A phenylalanine in a loop, close to several glycines and to neighbouring helices, marks the binding site on this target, a C_GCAxxG_C_C family protein. The starting design is a helical minibinder of 94 residues.

Target sequence: MVEKKAGDLYRCGDFFCSEAVVKTIRDEFELPLPDDVLAMASGFPVGIGGAGCTCGAISGGVLALGMVFGRKTAGDPSVNKIMALAKELHDNFKSRHKSTCCRVLTKGMEKGSQEHMNQCVAFTGEVAAETAKIILRERNNH

Starting design: SEPPIERALKIIKKLFPNSDMQDVIDAFQALVQRIVDDPNAPVEDLFFGLKRDVKDKVGVDASADDLREIVRLAKELNKAGKINQFMQRLHLLQ

A model of the two together, with the target as the first chain:
């Protein structure tokens, strides 16, 4: 399952949240994309390199949506669709958790604790699963 | 008893309460790389490398006993396949 696969990549230490989401989606949908897409995700963990706000799981989901729906040609209006899907992913997460900022999401947790780690694992899996659902929905709406 | 990763993190929090965590991460990433490259490296060799990197990168003159204990715990974590988890937890301290 996508949720477990992405969560486990984070839990075992192989990848951070954004990377785990991107890798899981690429592999699940068998996208013919090089490992460079993982490298593009590597700057987002811990709220963009440790800055501590923007959730890396959401960033990874946005990148993963871009792998499927992103535009490759200047001026292509398909950018409107990917932006709407990214906003949906972001807004649904915010609705469920009241924030997309790690500083807010971890309020009341000791930094670096097992509880903090477990939350990151859960968000990684959750976002990967929702990203996959969005992809399936949009491909079936052709 | 307390898991090795929790003991290591407690010592690090004690040693670097006011430090730039990116500098701390850089010093400990260097240690981790040495352990991964040579899992059988002696504790004393790893300790001297860590002590130098902590002083140079972080600017802290940390307790030798504490740094040696971290080295022992990091080697234990590597043998258990948990060294990457240790680095992830360290990043979460930012």
């Amino acid at each position: 399952m996508v949720e477990k696969k992405a969560g486990d990549l984070y839990r075992c230490g192989d990848f951070f949240c954004s990377e785990a989401v991107v890798k899981t989606i690429r592999d699940e949908f068998e996208l013919p994309l090089p490992d460079d897409v993982l490298a593009m995700a590597s700057g987002f963990p811990v709220g963009i390199g440790g800055a501590g706000c923007t959730c890396g799981a959401i960033s990874g989901g946005v990148l993963a949506l871009g792998m499927v729906f992103g535009r490759k040609t200047a001026g292509d209006p398909s950018v409107n669709k990917i932006m709407a899907l990214a906003k949906e992913l972001h807004d649904n997460f915010k609705s469920r958790h009241k924030s997309t900022c790690c500083r807010v999401l971890t309020k009341g947790m000791e930094k670096g604790s097992q509880e903090h780690m477990n939350q990151c694992v859960a968000f990684t899996g959750e976002v990967a699963a929702e990203t996959a659902k969005i992809i399936l929905r949009e491909r079936n709406n052709h | 008893s307390e898991p090795p990763i929790e003991r290591a993190l407690k010592i690090i929090k004690k040693l670097f309460p006011n430090s730039d965590m990116q500098d701390v991460i850089d010093a400990f990433q260097a240690l981790v790389q040495r352990i991964v490259d040579d899992p059988n490296a002696p504790v004393e060799d790893l300790f001297f490398g860590l002590k130098r990197d902590v002083k140079d990168k972080v600017g802290v003159d940390a307790s030798a006993d504490d740094l040696r204990e971290i080295v022992r715990l990091a080697k234990e974590l590597n043998k258990a396949g948990k060294i990457n988890q240790f680095m992830q937890r360290l990043h979460l301290l930012q």

All structures and changes in binding described here are computed predictions, not measurements.

Could N84D give the binder a tighter hold on the target? The binder's Asn84, in helix 5, rests against target Gly13.

No, the predicted hold is looser, and the starting design remains the running best. The variant cannot be placed reliably, but its new negative charge may be unwelcome near target Asp14.

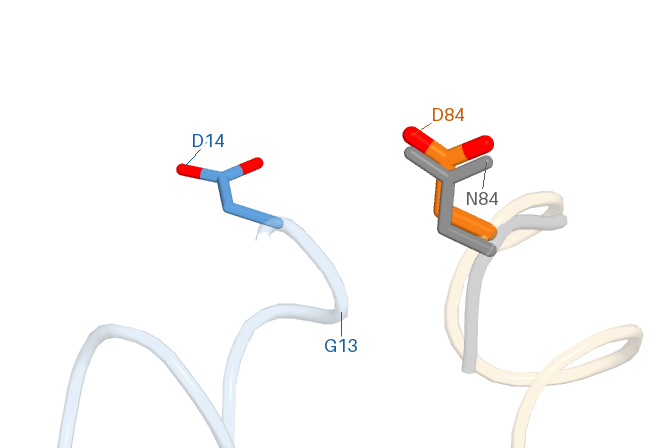
N84D beside target Gly13 and Asp14, with the old side chain gray, the new one orange and target residues blue. Each close-up shows one of several predicted models, with close polar atoms joined by dashes; the discussion ignores those that don't recur across predictions.

How does Q22K compare with the running best? Gln22, in binder helix 2, only grazes target Gly49.

It probably matches the running best and is not kept. Lys22 finds no lasting partner, and binder Arg89 stops packing against target Gly112, apparently at little cost.

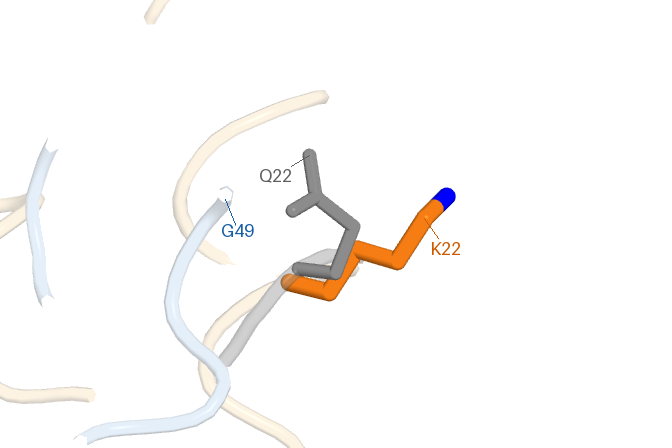
Q22K near target Gly49.

Is binding impaired by A74L? Ala74, in binder helix 4, has no regular contact with the target.

No, predicted binding is preserved. Leucine makes no contact either, so its extra bulk probably lies too far away to matter. Alanine stays.

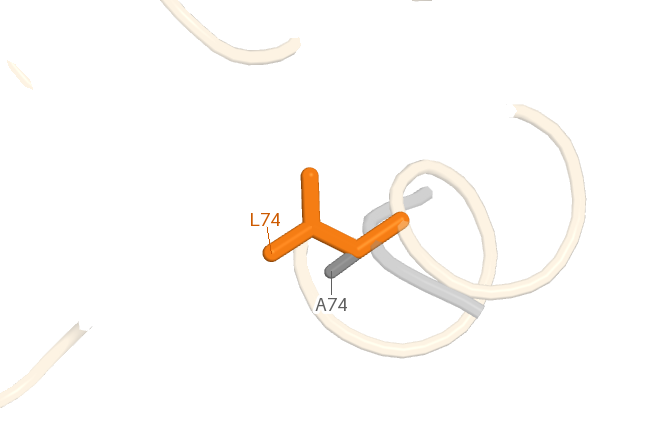
A74L, with no target residue close enough to draw.

If L93M were made, would binding suffer? Leu93, in binder helix 5, lies against target Lys111.

No, binding is actually predicted to improve, and this variant becomes the running best. Met93 only brushes target Lys111 and Gly112, so added contact does not explain the gain. A flexible, unbranched side chain may sit more easily beside this loop.

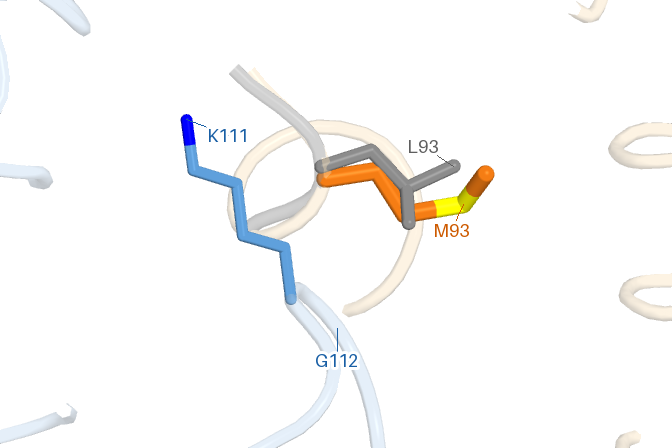
L93M beside target Lys111 and Gly112.

Is L9T/Q85F/Q88V expected to keep, gain or lose binding? Leu9, in binder helix 1, grazes target Gly112. In helix 5, Gln85 hydrogen-bonds to the backbone of target Arg11 and touches Cys12, while the binder's Gln88 bonds to the backbone of target Tyr10 and Phe15 and lies against Gly13 and Phe16.

It is likely to lose a great deal of binding and is discarded. No dependable bound arrangement emerges. Neither phenylalanine nor valine can replace an amide's hydrogen bonds, a plausible cause, though no single substitution can be blamed.

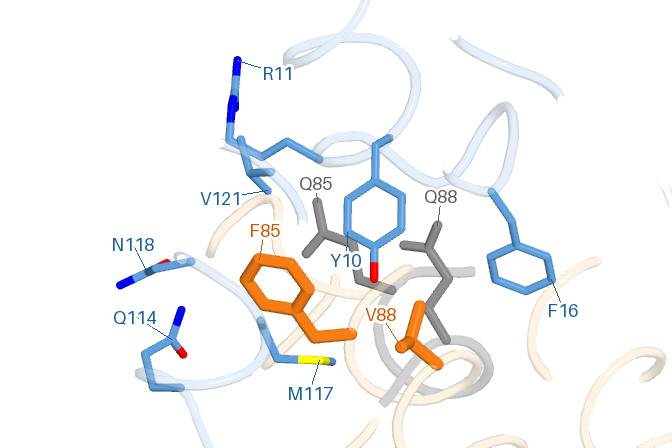
Q85F/Q88V among target residues including Tyr10, Arg11, Phe16 and Met117.

Does L92R give the target a stronger partner than the running best? Leu92, in binder helix 5, nestles against target His116 and Met117, and its backbone hydrogen-bonds to that of Gly112.

No, a far weaker one is predicted, so leucine stays. The variant finds no convincing position on the target. Arginine probably forces a long, charged side chain into a largely nonpolar spot.

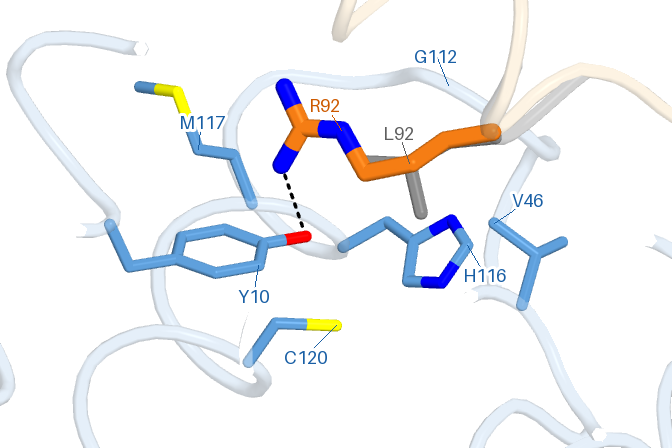
L92R among target residues including Val46, His116, Met117 and Cys120.

Could Q85N tighten the binder's hold? Its Gln85 bonds to the backbone of target Arg11 and leans on Cys12.

Yes, the modelled hold is tighter, and Q85N joins L93M in the running best. Asn85 keeps the hydrogen bond without the Cys12 contact, and binder Gln88 now also packs against target Tyr10. An amide shorter by one carbon may let the helix settle more snugly.

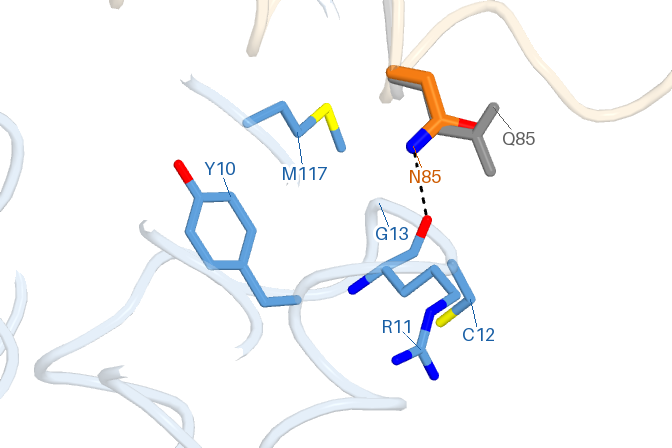
Q85N with target Tyr10, Arg11, Cys12, Gly13 and Met117.

How does A27V fare against the running best? Ala27, in binder helix 2, makes no sustained target contact.

It probably performs just as well and is not adopted. Valine's added methyl groups seem to have nothing on the target within reach.

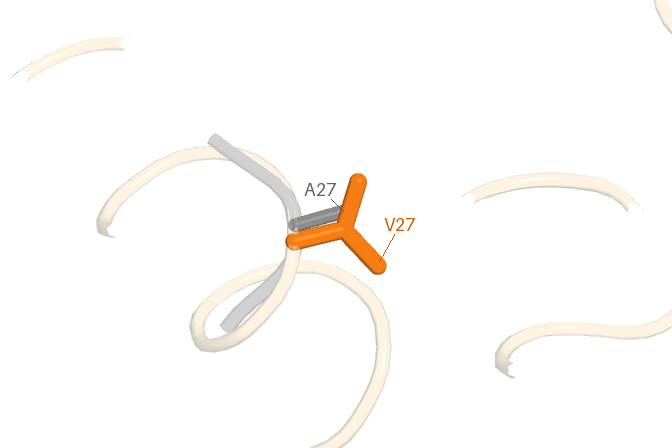
A27V, with no target residue near enough to show.

Does V43D impair binding? Val43, in binder helix 3, does not engage the target.

No, computed binding is preserved, and valine is retained. Asp43 also stays clear of the target, which probably explains why the charge is tolerated.

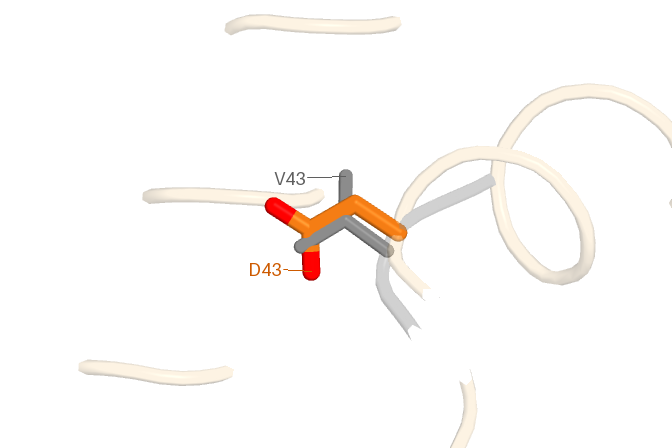
V43D, with no target residue in drawing range.

Would binding suffer with G49A? The binder's own Gly49, in helix 3, has no consistent target contact.

No, it is expected to hold steady, and the running best is unchanged. Alanine generally suits helices better than glycine, but here it adds no target contact.

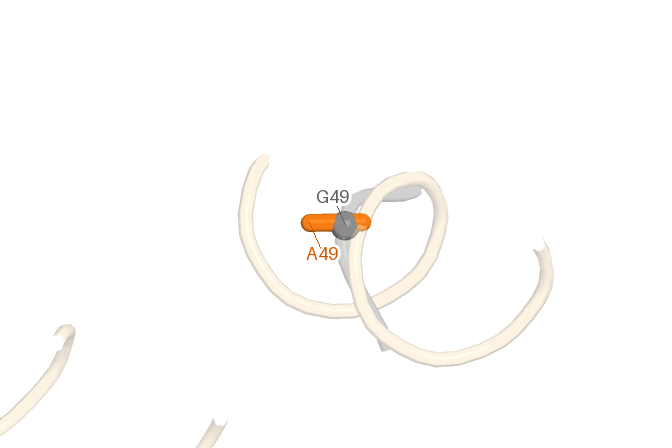
Binder substitution G49A, with no target residue nearby.

Should E6H keep, gain or lose binding? Glu6, in binder helix 1, lightly touches target Gln114.

It is likely to lose binding and is dropped. His6 has no stable target contact. Elsewhere, binder Gln88 stops packing against target Tyr10, and binder Leu92 loses its backbone bond to target Gly112. The cost may therefore be indirect, through a shift in how helix 5 sits.

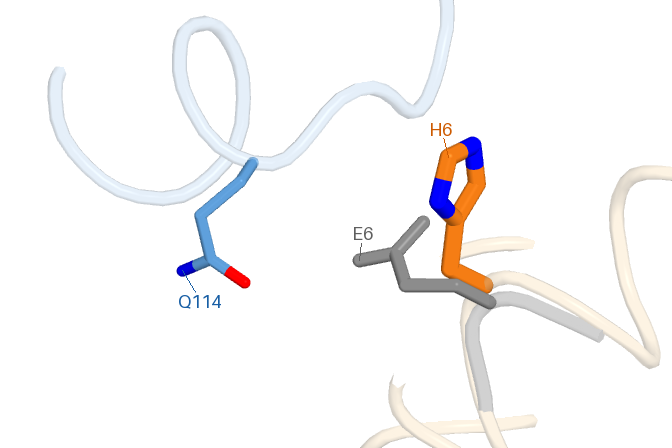
E6H near target Gln114.

Would L92M give the target a stronger partner? The binder's Leu92 still lies against target His116 and Met117, with a backbone bond to Gly112.

No, the predicted partner is weaker, and leucine stays. Met92 keeps the same contacts, so they do not explain the loss. Taken with the arginine result, this suggests that leucine's branched shape matters as well as its nonpolar character.

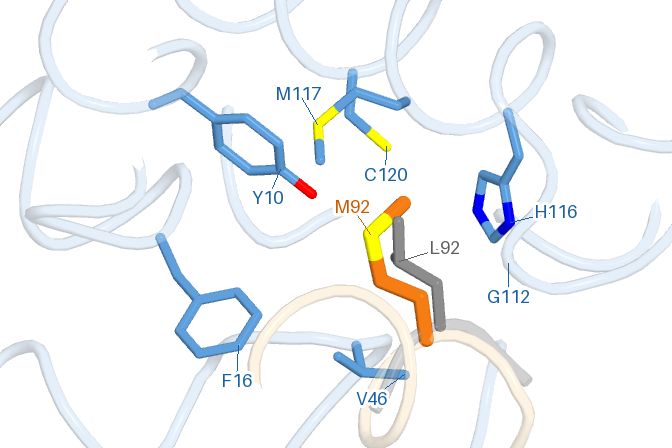
L92M among target residues including Gly112, His116 and Met117.

Could P3E/P4V/E6D give a tighter hold? All three positions lie in binder helix 1, where neither proline engages the target and Glu6 skims target Gln114.

Yes, a tighter hold is predicted, and all three enter the running best. None of the new residues makes lasting contact, but binder Glu2 now rests on target Gln114, while the bond from binder Leu92 to target Gly112 disappears. Replacing two rigid prolines may reposition the start of the chain, although the substitutions' effects cannot be separated.

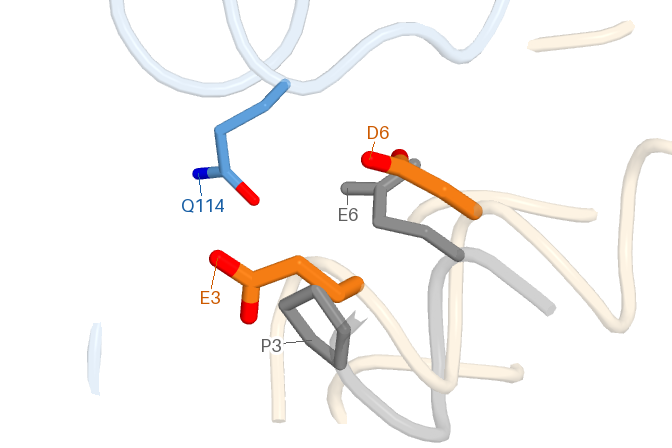
P3E/E6D shown with target Gln114.

How does the reversal N85Q compare with the running best? The binder's Asn85 hydrogen-bonds to the backbone of target Arg11.

It probably underperforms, so asparagine remains. Gln85 bonds instead to the backbone of target Cys12 and touches Cys12, Gly13 and Met117. Despite the broader contact, the longer side chain seems to fit less well.

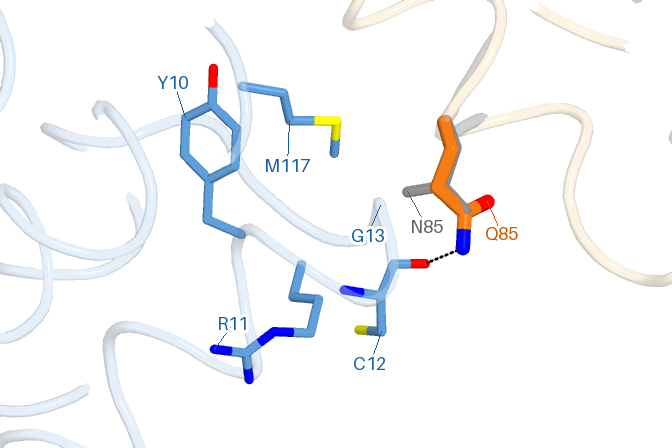
N85Q with target Tyr10, Arg11, Cys12, Gly13 and Met117.

Is binding impaired by I83V? Ile83 belongs to binder helix 5 but has no persistent target contact.

No, it is preserved in the prediction, and isoleucine stays. Valine makes no contact either, suggesting that this position points away from the site.

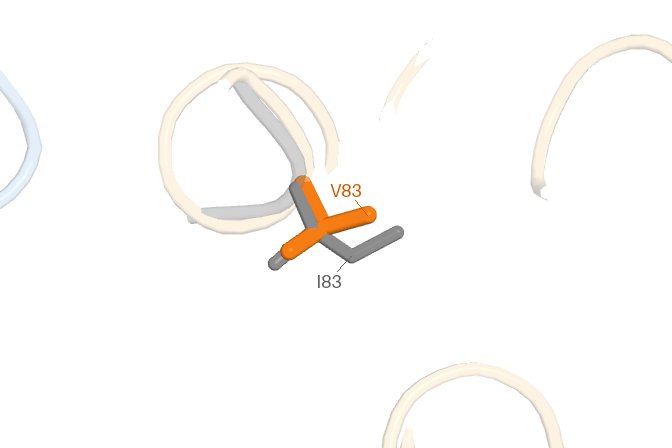
I83V, with no target residue close enough to appear.

If R52S were made, would binding suffer? Arg52, in binder helix 3, has no regular partner on the target.

No, binding is actually expected to improve, and R52S is carried forward. The small, neutral Ser52 has no partner either, so the contacts leave this gain unexplained.

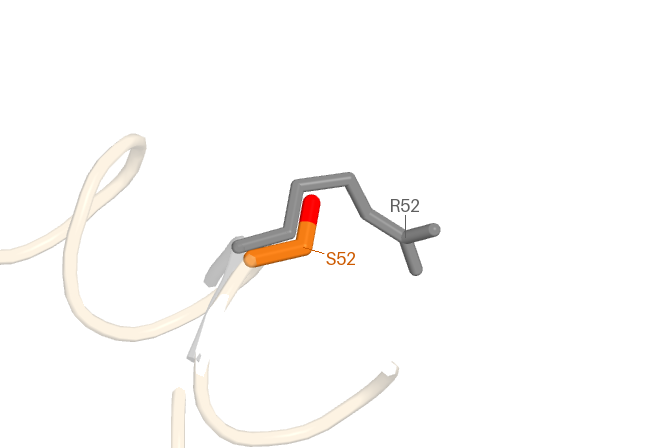
R52S, with no target residue near enough to draw.

With Ser52 in place, is N85Q expected to keep, gain or lose binding? The binder's Asn85 still bonds to the backbone of target Arg11.

It is likely to lose binding, and asparagine is kept. This time Gln85 retains the Arg11 bond and touches target Cys12 and Met117. Losing that bond thus cannot be the whole explanation for glutamine's disadvantage, and its length is the likelier cause.

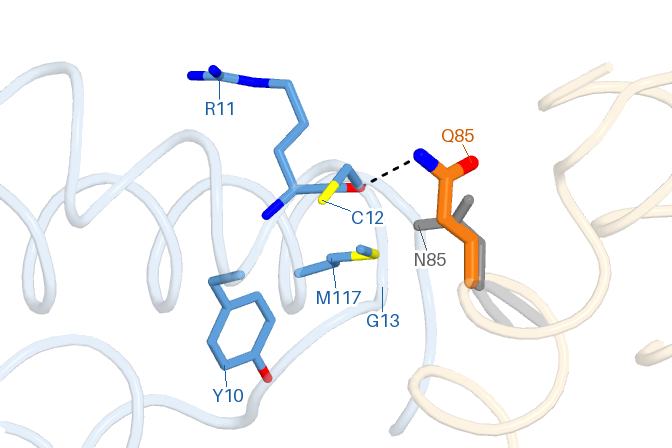
N85Q in the Ser52 design, with target Tyr10, Arg11, Cys12, Gly13 and Met117.

The best design overall carries P3E/P4V/E6D/R52S/Q85N/L93M. It is predicted to bind far better than the start, and its interface is modelled with confidence.

Final sequence: SEEVIDRALKIIKKLFPNSDMQDVIDAFQALVQRIVDDPNAPVEDLFFGLKSDVKDKVGVDASADDLREIVRLAKELNKAGKINNFMQRLHLMQ

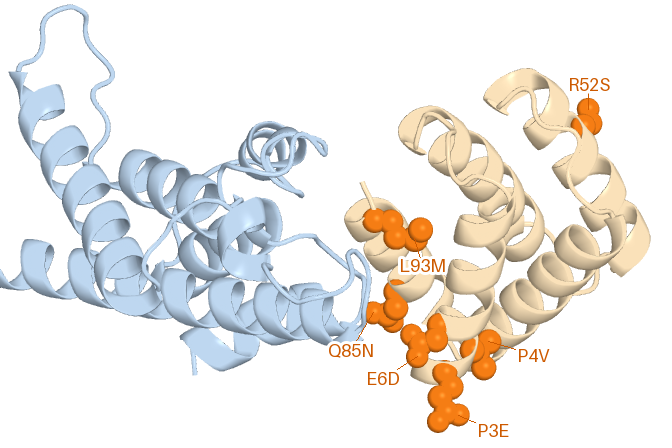
The final complex, with the target pale blue, the binder pale orange and side chains that differ from the start as orange spheres.

The predictions favor a binder whose helix 5 offers hydrogen bonds to the target's backbone alongside a well-fitted nonpolar side chain. That means the short amide of Asn85 for target Arg11, and the branched Leu92 against target His116 and Met117. Neutral Asn84 suits target Gly13, and methionine is preferred to leucine at binder position 93. Gln88, bonding to target Tyr10 and Phe15, also looks worth keeping, though it is never changed alone.

Other modelled contacts are untested by substitution. Binder Arg89 bonds to target Gly112 and Gln114, binder His91 lies against target Phe16, and binder Gln94 meets target Gly50 and Lys111. From helix 1, Lys13 forms a salt bridge with target Glu110, and Glu2 rests on target Gln114.

In the binder, the predictions argue against aspartate at 84, glutamine at 85, histidine at 6, methionine or especially arginine at 92, and the combination L9T/Q85F/Q88V. Most substitutions away from the interface leave predicted binding unchanged, but serine at 52 and the P3E/P4V/E6D group are favored even without lasting target contacts of their own.